The target is uracil phosphoribosyltransferase from Aspergillaceae.

Target sequence: MTISHTSTTPNDNQTHHSHAGSSSARTFLLPQRGHLLSLMSILRDAGTTRATFSSTTERIADQLVNAALDLLPVEELAVTSPTGSTYYGARQTQPLTSVSILRAGASLDNAVRRAYTGPLTFGTILIQRDETTTLPALLYSKLPPQIPSNAVLILEPMLATGGSACCAIDVLKDAGVPEESIIFVNILSARYGLDRLLSTYPGLRVVTAAIDEALTARKEIDPGLGDFGDRFYGTGSKF

Starting minibinder sequence: HNKHIELVVEFLQDFLAANGQAALAQELADAFRASGNGRPANKRRFAQVFDRAVDMYHQVLPDLIADLLGDEGRRQ

Computed backbone of the complex, before any changes:
Amino acid sequence: MTISHTSTTPNDNQTHHSHAGSSSARTFLLPQRGHLLSLMSILRDAGTTRATFSSTTERIADQLVNAALDLLPVEELAVTSPTGSTYYGARQTQPLTSVSILRAGASLDNAVRRAYTGPLTFGTILIQRDETTTLPALLYSKLPPQIPSNAVLILEPMLATGGSACCAIDVLKDAGVPEESIIFVNILSARYGLDRLLSTYPGLRVVTAAIDEALTARKEIDPGLGDFGDRFYGTGSKF
Amino acid sequence: HNKHIELVVEFLQDFLAANGQAALAQELADAFRASGNGRPANKRRFAQVFDRAVDMYHQVLPDLIADLLGDEGRRQ
């Protein structure tokens, strides 16, 4: 449960009352500060090289993962520092599964691996759009058997129409994962896909670095950043 | 239209090769190519090798973290 969206603290809770338990209360947009905006500009720039695109993605991924992990429970912990003094801090012991939607979601795996200090397992979902129906279809899934009792991150850099994301969430629910245990981790969302996810899954929380208001006629995020998988993995146009 | 599967296989091959698993990467490539003829045995072989590739992908990530954190961070 996030306390920052319904808290009475003086922190910028500008969405007070607007949607308590609503779509806005379940959307965790990274602070739109100048440094994040500069990194996002690098990803969005068509001239950015693959190497720079990949390294910049990893830096944004670290921020996204930290924000997502802040949504997980903590336990109190007292430790003794080298000075002999007691520090009253916290630890995270909630078992976590990080599920990437291949191919693009794998780009975020290393950030989760670097950041989480509690028990961590990985899952994989592969979804392919049926060329006849244009609907997403599950092609492969591999999930740890304990996943129903775990917190779960879904890793998906681009959220356009939300079709693949809905398919993945349904796979997790069919595996016994409660919606409230799922956090969708995303670099860039279109408003349409974000609203679709949050309305379809009332328990879902979404962490995202940016929200674009439009989709193109081809259902790509507008202005977007192009094809994330091709840019990150180098399978697009060559120079 | 099977471009998505081809790209996923390529990703796993590249990852495996870069992480000391060149033999499995080659096995995956060979199994994927063989599955293109549509015979059920070749499709089953590809599914088995793909599953092993995903297992190895998950294992390599945990092992790397355990090495960075020392023995206390190791997971099995």

All structures and effects on binding described here are computed predictions, not measurements.

The first mutant carries Val8Asn in binder helix 1, where valine rests against Leu102 and Leu126 of the target. The substitution is predicted to weaken binding, so the starting design remains the baseline. Asparagine keeps both neighbours and hydrogen-bonds to the backbone of target Arg103, but this probably does not repay the cost of burying a polar amide between leucines.

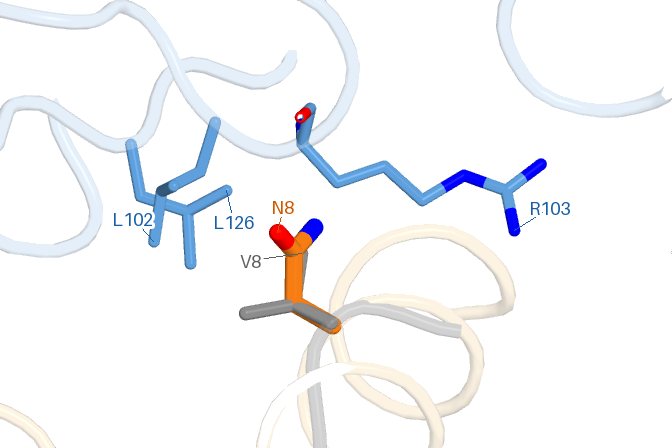
Val8Asn, with the old side chain in gray, the new one in orange, and target Leu102, Arg103 and Leu126 in blue. Only one of the repeated predictions is pictured each time, with dashes for its possible hydrogen bonds; the text counts only contacts that most of the models share.

Asp51Gln alters a helix 3 aspartate that hydrogen-bonds to target Tyr140 and forms a salt bridge with target Lys142. The mutant comes out far behind in the prediction. It cannot be placed on the target with confidence, so its contacts are unknown, although the lost charge and longer side chain plausibly disrupt a polar anchor.

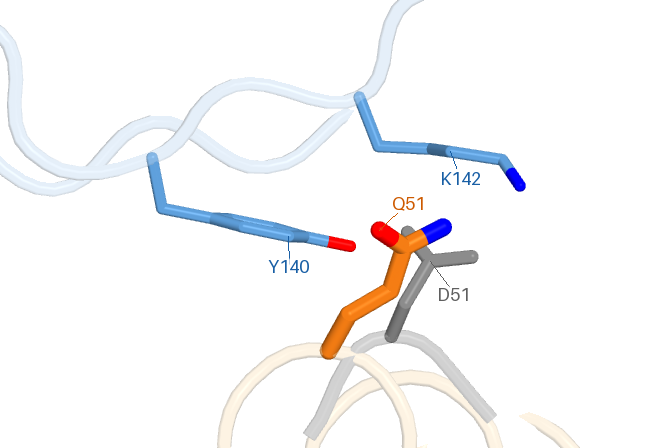
Asp51Gln, shown with target Tyr140 and Lys142.

Further along helix 3, Pro62Ala replaces a proline lying against target Arg113. This substitution is expected to enhance affinity and enters the baseline. Alanine only grazes target Phe122, but the binder shifts, bringing its Leu64 onto target Arg113 and its Ile65 onto target Leu120 and Phe122. Proline cannot donate a backbone hydrogen bond, so removing it probably lets the helix settle more closely against the surface.

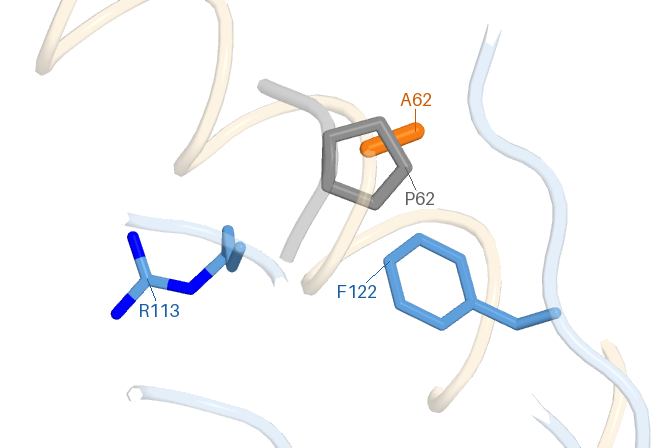
Pro62Ala beside target Arg113 and Phe122.

Val8Trp puts a large aromatic side chain in place of the valine that meets target Leu102 and Leu126. The predicted effect is strongly negative. Tryptophan additionally reaches target Arg103, Ile127 and Leu139 and hydrogen-bonds to the Leu102 backbone, while binder His4 loses its contacts with target Leu126 and Ile127. The ring appears too bulky for the site, making its own contacts at the expense of the surrounding fit.

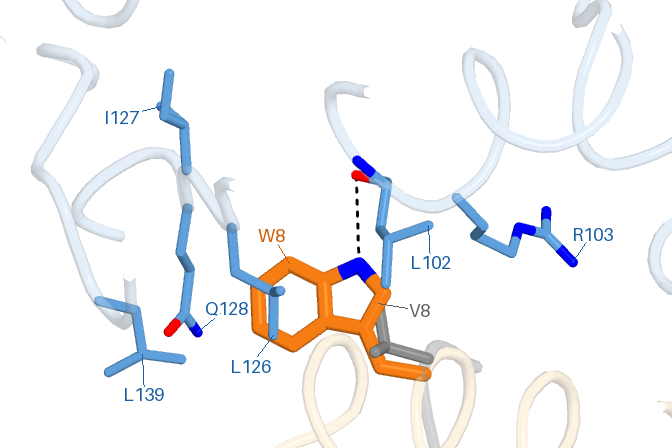
Val8Trp among target Leu102, Arg103, Leu126, Ile127 and Leu139.

In Ile65His, the residue replaced sits on helix 3 and touches target Arg113, Leu120 and Phe122. The mutant comes out ahead in the prediction, and the baseline becomes Pro62Ala + Ile65His. Histidine retains Arg113 and Leu120 and adds a hydrogen bond to the backbone of target Tyr116, while binder Leu69 meets target Thr117. A ring that can both pack and hydrogen-bond seems to suit the edge of this target loop.

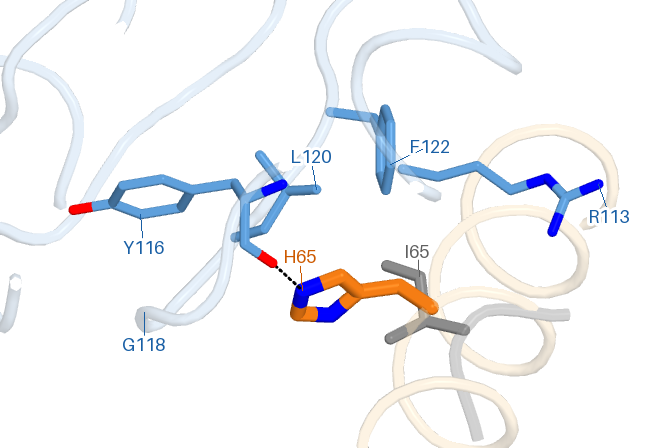
Ile65His with target Arg113, Tyr116, Gly118, Leu120 and Phe122.

Gly73Leu lies in the loop near the binder's C terminus, where glycine makes no lasting contact with the target. Predicted binding is essentially unchanged, and glycine stays. Leucine finds no stable partner either, presumably because it is too far from the interface.

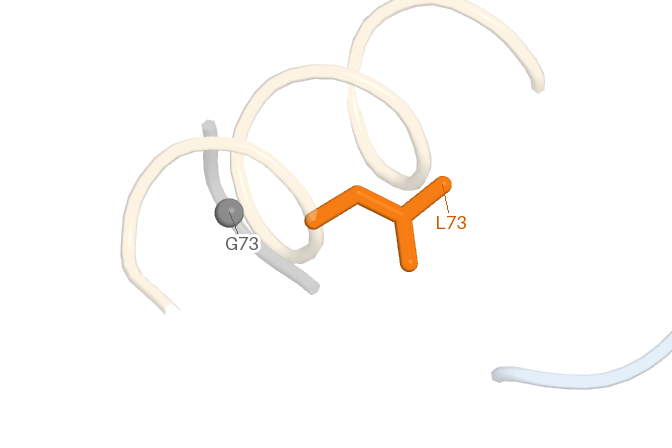
Gly73Leu, with the old binder laid onto the new pose and no target residue near enough to draw.

Tyr57Lys exchanges a helix 3 tyrosine that lies against target Leu102 and Asp109 and hydrogen-bonds to the latter. The mutant draws level with the baseline in the prediction and is not retained. Lysine forms a salt bridge with Asp109, which may compensate for the lost ring packing and hydrogen bond.

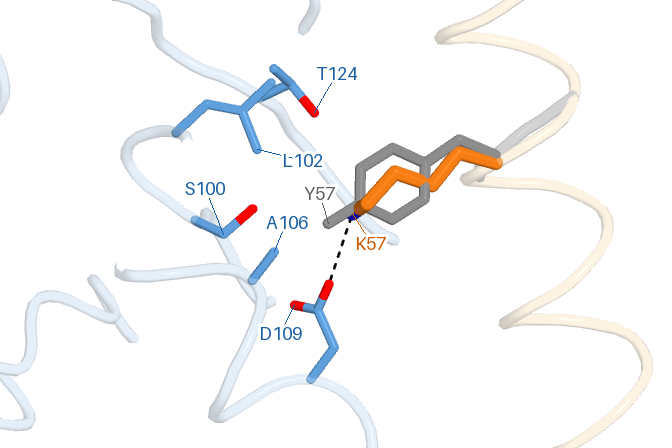
Tyr57Lys near target Ser100, Leu102, Ala106, Asp109 and Thr124.

On helix 1, Leu7Lys introduces a positive charge where leucine contacts target Arg103 and Thr235. No appreciable change in affinity is expected, and the baseline stands. Lysine pairs with target Asp230 but also lies against the positively charged Arg103, so attraction and repulsion may roughly cancel.

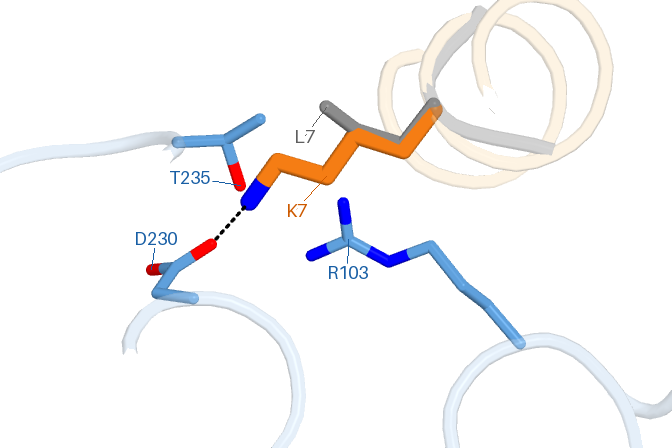
Leu7Lys with target Arg103, Asp230 and Thr235.

Ala62Phe enlarges the helix 3 alanine that just reaches target Phe122. The predicted effect is neutral, so alanine is kept. The new ring only brushes target Leu120 and Phe122, and binder His65 moves its hydrogen bond from the backbone of target Tyr116 to that of Arg113. That such different side chains fare alike suggests that the earlier benefit at this position comes from removing proline.

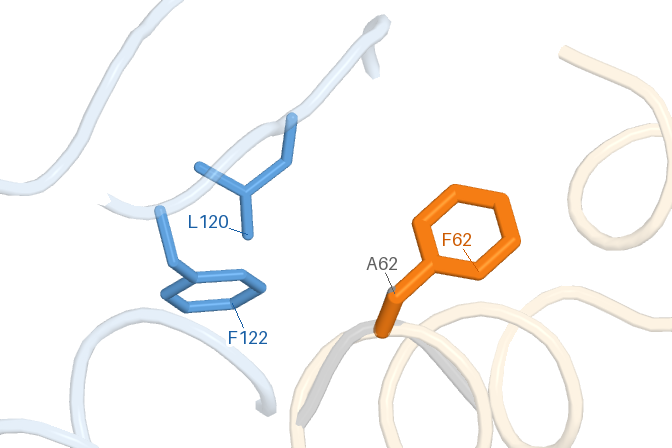
Ala62Phe beside target Leu120 and Phe122.

His58Tyr changes a helix 3 histidine that contacts target Phe122, Gly123 and Lys142 and hydrogen-bonds to both Thr124 and the Phe122 backbone. It is predicted to weaken binding greatly. Tyrosine stays on the same target strand but bonds to the Gly123 backbone instead, and binder Val54 and Asp55 no longer pack against Lys142. The longer side chain probably cannot reproduce histidine's hydrogen-bond geometry and unsettles its neighbours.

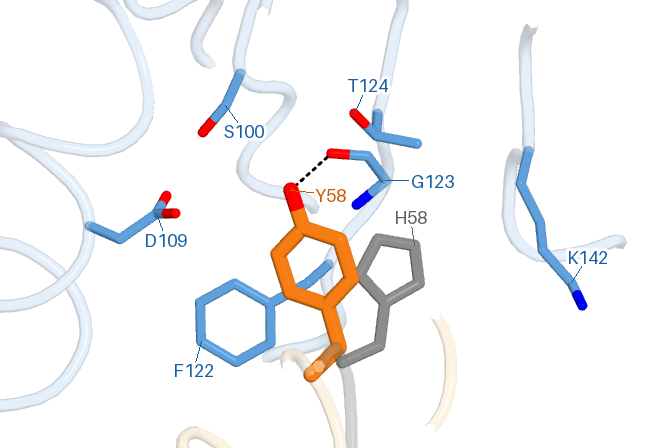
His58Tyr among target residues including Phe122, Gly123, Thr124 and Lys142.

Ile5Thr places a smaller, more polar residue on helix 1, where isoleucine leans on target Leu139. Predicted affinity holds steady, and the substitution is not carried forward. Threonine makes only glancing contact with target Gln128 and Leu139, suggesting that close packing here contributes little.

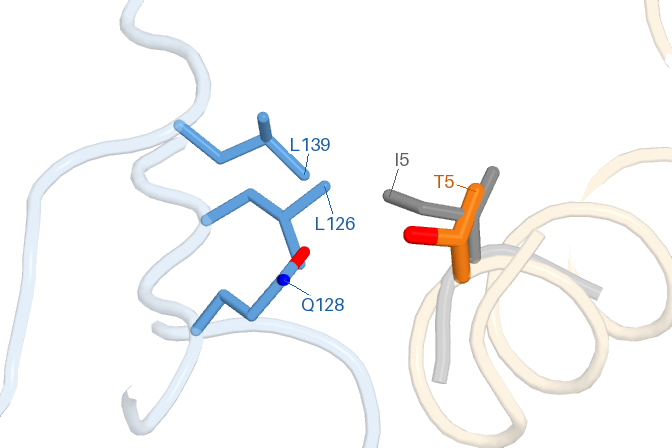
Ile5Thr with target Leu126, Gln128 and Leu139.

With Phe50Asn, an amide replaces the helix 3 ring that rests on target Tyr140. This is expected to reduce affinity. Asparagine scarcely reaches Tyr140, and binder Val54 loses contact with target Thr124. The large nonpolar ring likely helps to seat this part of the helix on the target's strands.

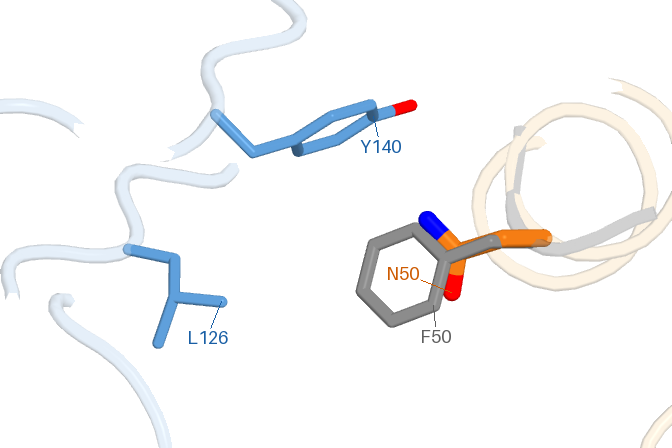
Phe50Asn beside target Leu126 and Tyr140.

Asp55Tyr removes a helix 3 carboxylate that lies against target Lys142 and forms a salt bridge with it. The mutant comes out neither ahead nor behind in the prediction, leaving aspartate in the baseline. Tyrosine still packs against the lysine, so this salt bridge appears dispensable, perhaps because binder Asp51 already pairs with the same residue.

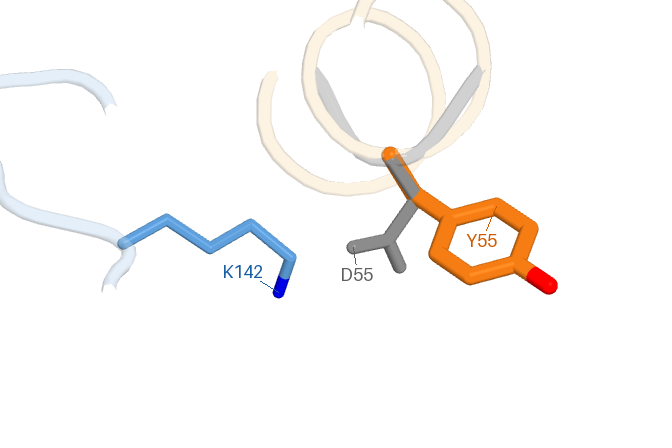
Asp55Tyr next to target Lys142.

Leu61Pro concerns a helix 3 leucine in contact with target Asp109 and Phe122. A large loss of affinity is predicted. Proline makes only slight contact with target Arg113, and the binder shifts, with its Leu64 and His65 losing their packing against that arginine. Both the missing leucine side chain and distortion of the helix probably contribute, and this mutant cannot separate them.

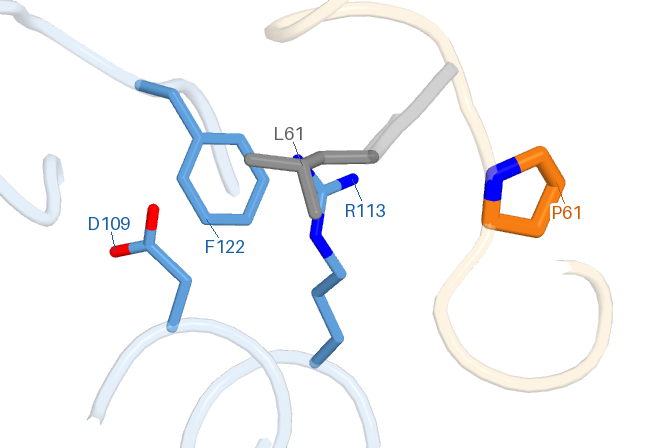
Leu61Pro with target Asp109, Arg113 and Phe122.

His4Leu replaces a helix 1 histidine that touches target Leu126 and Gln128 and hydrogen-bonds to the Ile127 backbone. Binding is predicted to stay much the same, and histidine is retained. Leucine preserves the packing without the hydrogen bond, which implies that the bond adds little net stability.

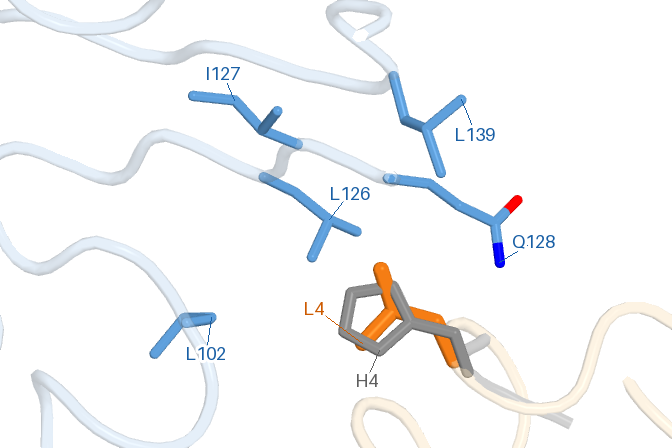
His4Leu near target Leu102, Leu126, Ile127, Gln128 and Leu139.

Ile5Leu changes the branching of the helix 1 side chain that meets target Leu139. The predicted effect is negligible, and the baseline is unaltered. Leucine merely skims target Leu126 and Leu139, which, as with threonine, points to a tolerant position.

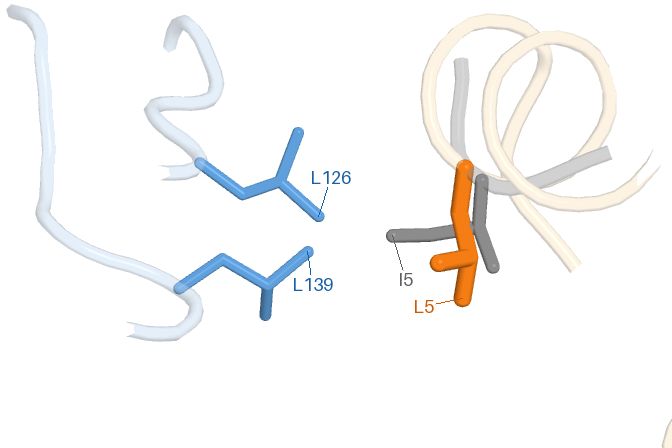
Ile5Leu beside target Leu126 and Leu139.

Leu7Glu brings a negative charge to the helix 1 site where leucine touches target Arg103 and Thr235. Expected affinity is similar to that of the baseline, so leucine stays. Glutamate forms a salt bridge with Arg103 but comes close to target Asp230. This mirrors the lysine mutant: either charge seems to gain a partner only by accepting a like-charged neighbour.

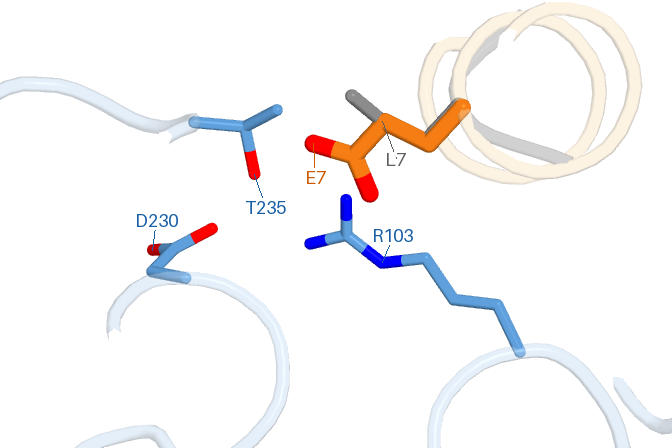
Leu7Glu with target Arg103, Asp230 and Thr235.

His4Ser shortens the helix 1 residue that lies against target Leu126 and Gln128 and bonds to the Ile127 backbone. The prediction shows no clear difference, and the substitution is not adopted. Serine hardly reaches Gln128, while binder Phe11 gains contact with target Arg103. The contacts do not fully explain why so much can be given up without apparent cost.

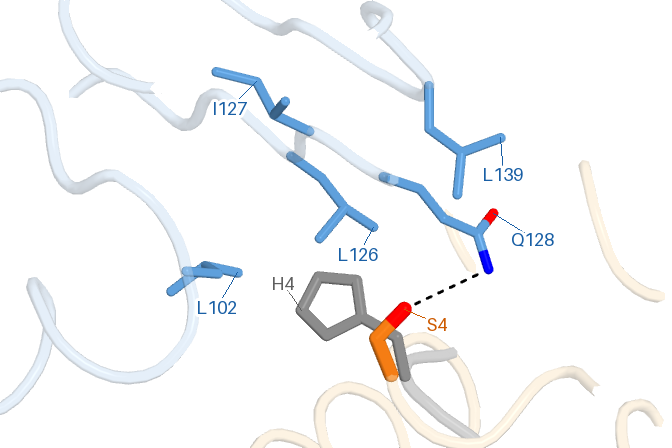
His4Ser near target Leu102, Leu126, Ile127, Gln128 and Leu139.

The best design in the series is Pro62Ala + Ile65His, which comes out far ahead of the starting design in the prediction and has a confidently modelled interface.

Final sequence: HNKHIELVVEFLQDFLAANGQAALAQELADAFRASGNGRPANKRRFAQVFDRAVDMYHQVLADLHADLLGDEGRRQ

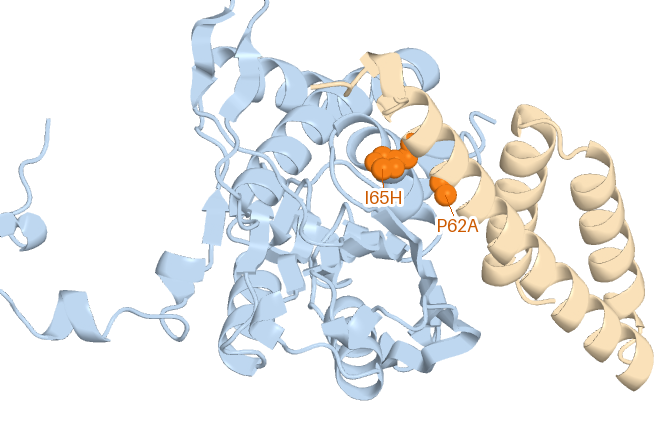
The whole final complex, with the target in pale blue, the binder in pale orange, and side chains that differ from the start as orange spheres.

For this target, the predictions favor a binder that combines closely fitted nonpolar side chains with well-placed polar ones. On helix 1, they prefer a compact hydrophobic residue at position 8, against target Leu102 and Leu126. Binder Phe11 packs nearby on target Leu102, Ala106 and Tyr233, although no mutant tests it. On helix 3, they favor an aromatic ring at position 50 against target Tyr140, aspartate at 51 for target Tyr140 and Lys142, and histidine at 58 for the target strand from Phe122 to Thr124. Leucine is favored over proline at 61, and histidine over isoleucine at 65, where it reaches the backbone of target Tyr116.

Binder positions 4, 5, 7, 55, 57 and 73 accept the substitutions examined without predicted gain, and position 62 takes alanine or phenylalanine equally well. The predictions disfavor proline at 61 or 62 within helix 3, a polar or very bulky residue at 8, a small polar one at 50, and the exchange of Asp51 or His58 for the longer glutamine or tyrosine, respectively.